User: What is the target, and where is its site?

Reply: It is a putative NAD(P)H nitroreductase from Pontibacillus, possibly just one domain. The site considered here spans helical segments and nearby loops. All structures and binding effects discussed are computed, not measured.

User: The target sequence is: MELREAILNRRSIRSFKKEEVDVTTIEELLEIARYAPNHKMTQPWRFVLLDRQDQAPLQHLIKSKKALKKGKPVPEQEPLSDDAPSHMLAVIIDVNEKEKVYRDDYGAVSSLIQNFSLLAWEKGIGVVWKTPGFMQDEEMKQLLEVSEHEELVGLLHIGYPAVVPKMKEREPLQSKLRHGLTRDTQ

The starting minibinder, our first parent sequence, is: GMTEEEVIKKAEELIEKLKSYGYPKELARLIFRGAAKKAIRRAERNGEDAEELLKKLEEEKKKL

Structure prediction before any mutation:
Amino acid sequence: MELREAILNRRSIRSFKKEEVDVTTIEELLEIARYAPNHKMTQPWRFVLLDRQDQAPLQHLIKSKKALKKGKPVPEQEPLSDDAPSHMLAVIIDVNEKEKVYRDDYGAVSSLIQNFSLLAWEKGIGVVWKTPGFMQDEEMKQLLEVSEHEELVGLLHIGYPAVVPKMKEREPLQSKLRHGLTRDTQ
Amino acid sequence: GMTEEEVIKKAEELIEKLKSYGYPKELARLIFRGAAKKAIRRAERNGEDAEELLKKLEEEKKKL
Repeated sequence: MELREAILNRRSIRSFKKEEVDVTTIEELLEIARYAPNHKMTQPWRFVLLDRQDQAPLQHLIKSKKALKKGKPVPEQEPLSDDAPSHMLAVIIDVNEKEKVYRDDYGAVSSLIQNFSLLAWEKGIGVVWKTPGFMQDEEMKQLLEVSEHEELVGLLHIGYPAVVPKMKEREPLQSKLRHGLTRDTQ
Repeated sequence: GMTEEEVIKKAEELIEKLKSYGYPKELARLIFRGAAKKAIRRAERNGEDAEELLKKLEEEKKKL
């Protein structure tokens, strides 16, 4: 698959087939994806790979946080949906006290995630980068063993696509691109 | 570093918090396990008795 084709055709996948992605494939993709550009080579990322058995309590916590936010009782744990991902990947970043370093590090991790997503797409594997509104809450961090000097960047859902959504068009480049600096033209 | 007594006090506070929110036992115990592992790793880095701390944290977990 050509790089241009992967970039244009990749979709965020939210519905997955039951067939599991081989863990060694995910590891191979991460091995390559970590070659993202990284200012000062801080390599500020780490990962927790979650299979379907690991997903049940995590999904339960997410639903519980949503219910508590709405003033509702914590629900019972439900079985995973038939279209649940093969795996989830918790992406974790070191939090540097220097804001500039943290921002550069976040850019590096985001580049890694995009590398991973494109490499996965080339192999017929779908990914979505989820960022639940409470992913920095103490219970989420405790469940995933995220330390006080770290934070979650997101939860990647990984699996073979069951549904591939249509491409969404982008705004014209011209509305977002300006050439040069201000000039006095007559 | 936190003393063992301070760690156990924090563990008790976490248990009360998890109960007050109404988390089911199994979910609450998984959250507690994550917090306990963090405390154990800190004790190991500080050269403290991590085995004794683990035993005490396992006893606290039974309160969930």

If the binder carries L14Q/L30E/R41N, how does it fare?

Reply: Likely worse than the parent sequence. Two leucines, one in each of the first two helices, turn polar, and helix 2 loses an arginine. Neither design docks convincingly, so contacts cannot explain the decline.

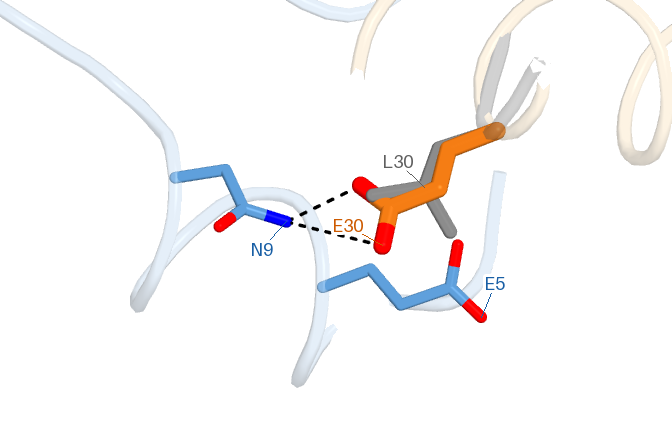
Binder L30E near target E5 and N9, with the old binder laid onto the new pose (old side chain gray, new orange, target residues blue). Only one of the repeated predictions is pictured each time, with dashes for its possible hydrogen bonds; the text goes by what most predictions agree on, which may be fewer bonds.

User: Up, down or flat: binding after Y23M/L30V/K38H?

Reply: Down, in the prediction. The loop between those helices loses an aromatic ring, and helix 2 takes a smaller hydrophobe and a histidine. Placement remains uncertain.

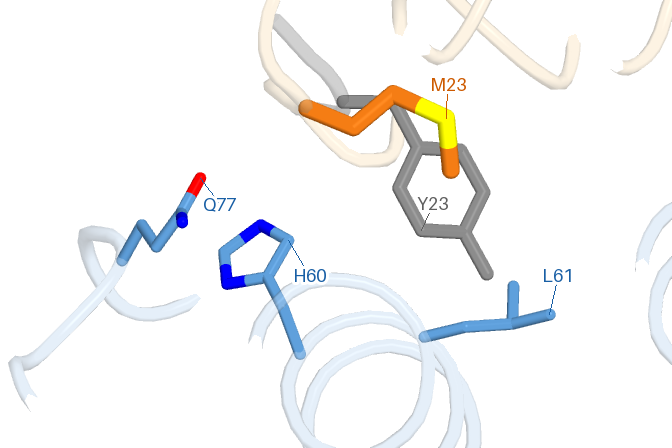
Binder Y23M with target H60, L61 and Q77, the old binder laid onto the new pose.

User: Is Y23K/P24Q/I31M/A35Y worth keeping?

Reply: No, predicted binding declines. The loop gives up its tyrosine and rigid proline while helix 2 gains bulk, and there is still no reliable pose to interpret.

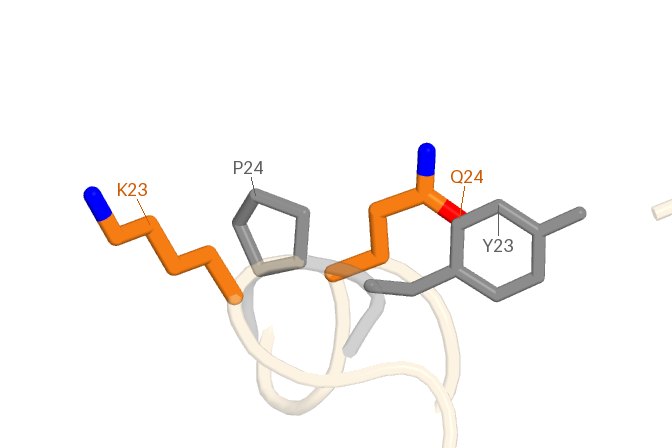
Binder Y23K/P24Q, the old binder laid onto the new pose, with no target residue close enough to draw.

User: How does L30I/K37E/K38Q affect recognition?

Reply: Recognition is predicted to suffer. Helix 2 loses two positive charges and gains a negative one, but this variant also finds no definite position. The starting design remains the parent sequence.

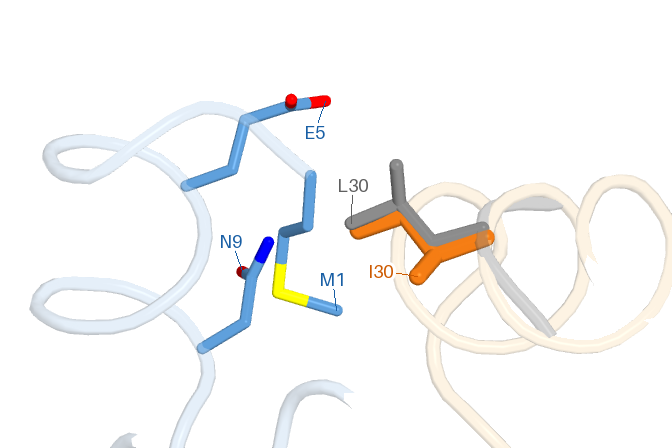
Binder L30I with target M1, E5 and N9, the old binder laid onto the new pose.

User: How would Y21K fare?

Reply: Likely better, and it becomes the parent sequence. A defined pose emerges, with the new lysine in helix 1 forming a salt bridge to target E139 and resting against L68. That pairing, unavailable to tyrosine, plausibly outweighs the like charge of nearby target K65.

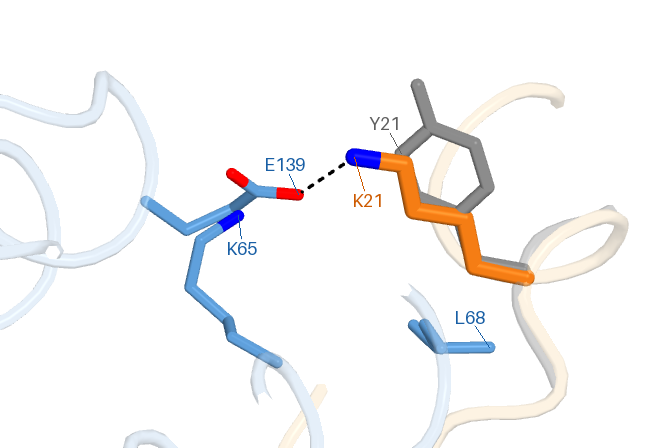
Binder Y21K with target K65, L68 and E139.

User: Which way does binding go with K17M/A35F/K37R?

Reply: Sharply up, as modelled, so all three are carried forward. In helix 1, M17 lies against target E139, where lysine only grazed E138 and E139. In helix 2, F35 keeps alanine's contact with target Q142 and adds a backbone hydrogen bond to it, while R37 preserves the salt bridge to E145.

Binder K38 also gains a hydrogen bond to Q142, L14 shifts from target Q142 to E138, and Y23 leaves target L68. A snugger fit may be responsible, though no single replacement can be credited.

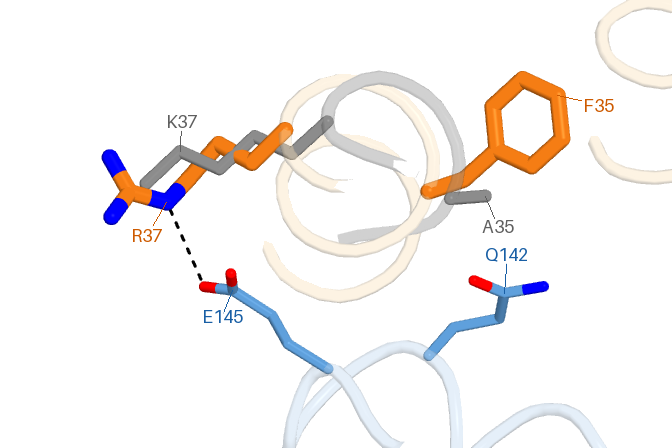
Binder K37R and A35F with target Q142 and E145.

User: Would G1N/L27I/K38I be worth adopting?

Reply: No, computed binding falls steeply. Position 1 has no lasting contact either way. In helix 2, I27 keeps target H60 and L61 but loses P57. I38 touches target E145 and S147, yet cannot make lysine's hydrogen bonds to Q142 and the V146 backbone. Either loss could matter.

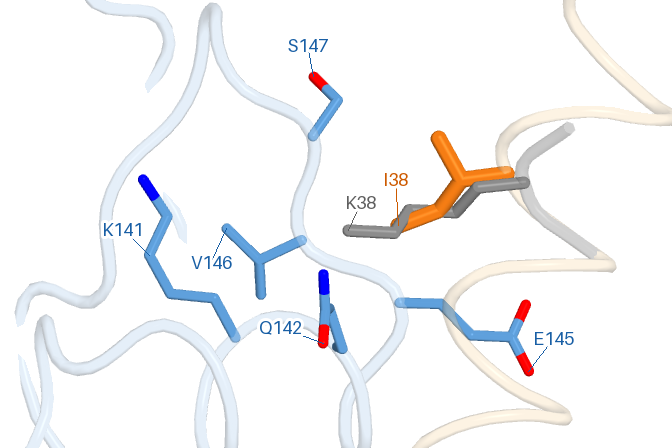
Binder K38I with target K141, Q142, E145, V146 and S147.

User: What does D49N do to recognition?

Reply: It looks essentially the same in the prediction. This loop position makes no steady contact with the target as either residue, which probably makes its charge unimportant. The parent sequence stays.

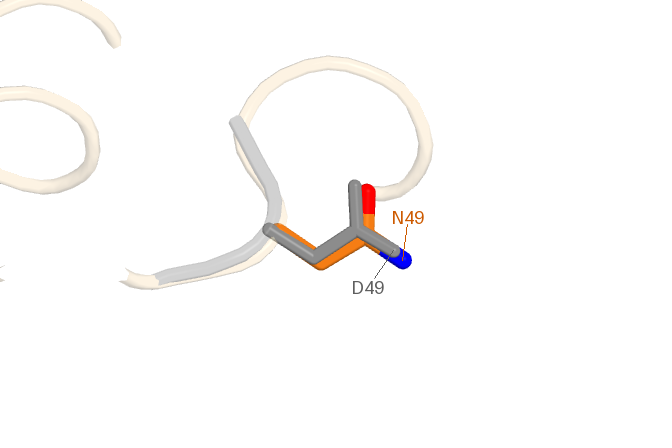
Binder D49N, with no target residue close enough to draw.

User: How does a variant with L27I/L30N/F35H compare?

Reply: Likely much worse. The binder no longer settles into a trustworthy pose. In the parent sequence, L27 fits against target P57, H60 and L61, L30 against P57, and F35 against Q142. Reshaping one hydrophobic side chain and making two more polar may undermine helix 2's footing.

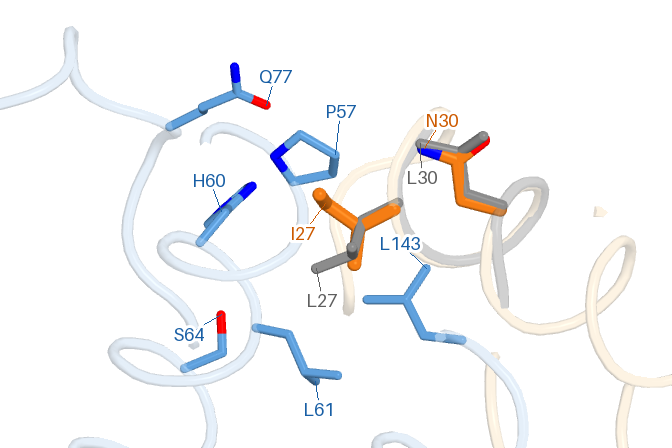
Binder L27I/L30N laid onto the earlier pose, with target P57, H60, L61, S64, Q77 and L143.

User: Up, down or flat after E12K/F32Y/K38Q/D49N?

Reply: Up, by the prediction, making this the parent sequence. Only position 38 holds steady contact with the target. Glutamine keeps the hydrogen bond to target Q142 and the contact with E145, and bonds to the backbone of S147 instead of V146. Binder I31 loses contact with Q142.

The amide seems to suit this polar spot, but the gain cannot be pinned on it. The other replacements could act indirectly, although D49N did little alone.

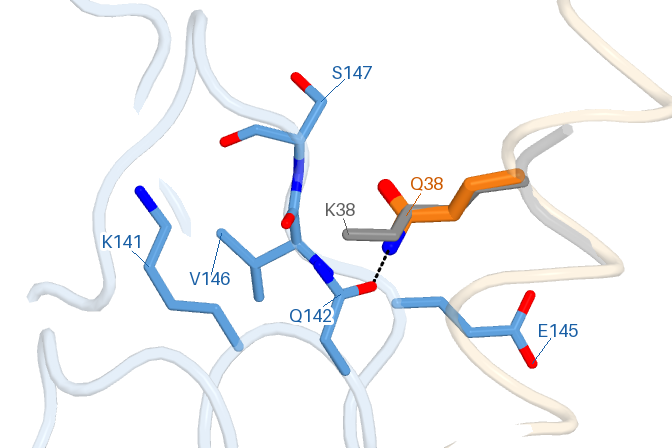
Binder K38Q with target K141, Q142, E145, V146 and S147.

User: Is Q38E worth keeping?

Reply: No, modelled binding drops heavily. Glutamate touches target S147 but loses both hydrogen bonds and the E145 contact. Binder L14 also leaves target E138, while I31 gains L61. Though nearly the same shape as glutamine, a carboxylate cannot donate hydrogen bonds, and target E145 probably repels it.

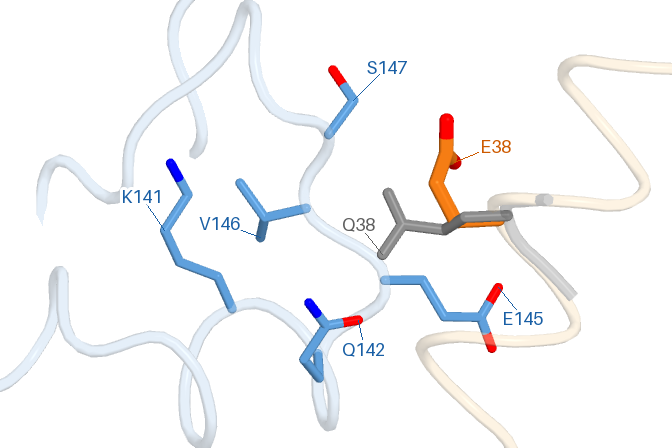
Binder Q38E with target K141, Q142, E145, V146 and S147.

User: How is recognition affected by G34E?

Reply: It is predicted to suffer greatly. This helix 2 glycine just skims target Q142 and E145. With glutamate the binder takes a different pose, placing the side chain against target P57, L58 and L143 and near the like charge of D54. The original pose may have no room for it.

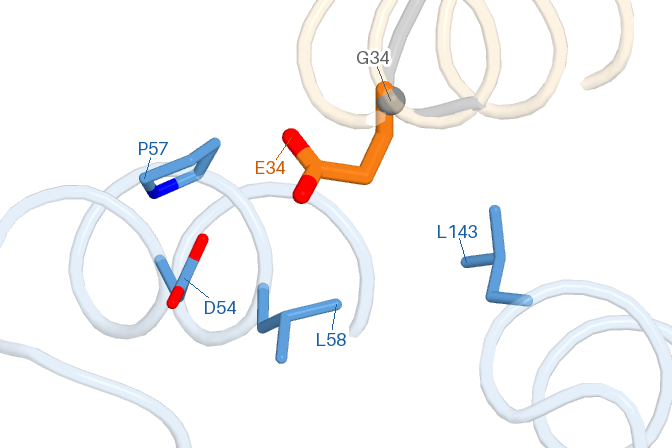
Binder G34E with target D54, P57, L58 and L143, the old binder laid onto the new pose.

User: How would M17S/L30V/R37M fare?

Reply: Likely far worse than the parent sequence. The short serine loses methionine's hold on target E139, and uncharged M37 only brushes E145, without the salt bridge. V30 keeps target P57 and adds L143. Binder L14's contact with E138 and F35's backbone bond to Q142 also disappear. Weaker contact with the target's glutamates is a plausible cause.

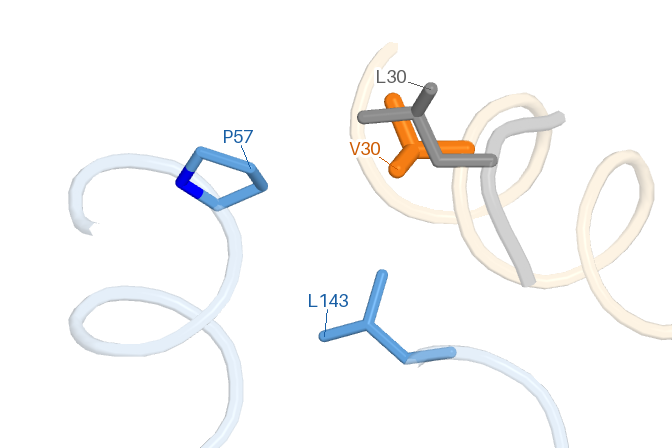
Binder L30V with target P57 and L143.

User: Which way does G34D move binding?

Reply: Far down, in the prediction, with no dependable pose left. Like glutamate, aspartate adds bulk and negative charge where glycine sat close to target Q142 and E145. Since both replacements are acidic, crowding and repulsion cannot be told apart.

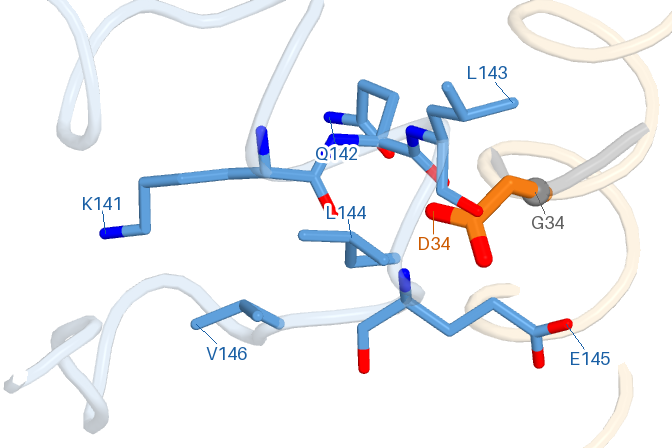
Binder G34D laid onto the earlier pose, with target K141, Q142, L143, L144, E145 and V146.

User: Should K21V/Y23Q/L27I/R33D be adopted?

Reply: No, predicted binding declines sharply, and the placement becomes uncertain. Valine cannot form K21's salt bridge to target E139. Glutamine replaces the Y23 ring, which nestles among target L61, S64, L68 and V74 and hydrogen-bonds to E139. L27's branching changes beside target P57, and D33 puts an acid where arginine grazed E145. Any of these could contribute.

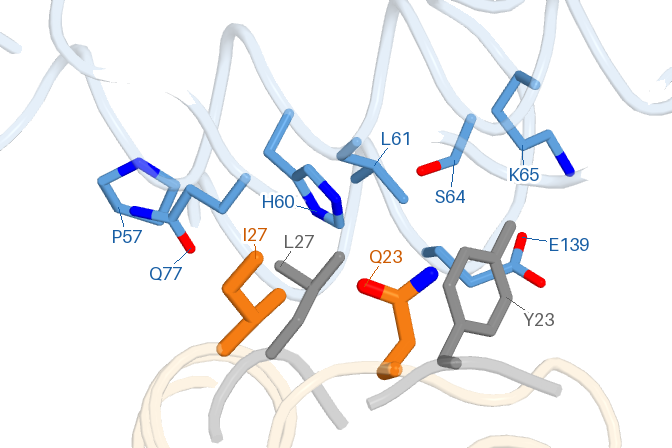
Binder Y23Q/L27I with target P57, H60, L61, S64, K65, Q77 and E139.

User: Which design is best overall?

Reply: The one carrying E12K/K17M/Y21K/F32Y/A35F/K37R/K38Q/D49N. It has a confident modelled interface and is predicted to bind far better than the start.

Its sequence is: GMTEEEVIKKAKELIEMLKSKGYPKELARLIYRGFARQAIRRAERNGENAEELLKKLEEEKKKL

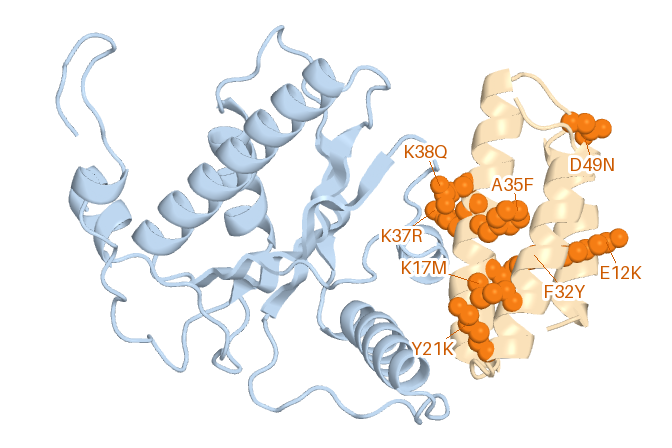
The final complex, with the target pale blue, the binder pale orange and side chains that differ from the start as orange spheres.

User: What does this target want from a binder?

Reply: The predictions favor hydrophobic contact next to well-placed positive charges. Binder Y23, P24, L27 and L30 cover the patch around target P57, H60, L61 and V74, and I31 meets L143. L14, M17 and F35 lie against target E138, E139 and Q142, respectively.

The target's glutamates pair with basic side chains: E139 with binder K21, E145 with R37 and R41, and E148 with R42. Position 38 appears to need a hydrogen-bond donor, such as glutamine or lysine, and position 34 is best left as glycine among the residues tried.

The clearest things to avoid are acids at 34 and 38. The predictions also disfavor variants that replace Y23 or L27, shorten M17 or neutralize R37, though that evidence comes only from combined replacements.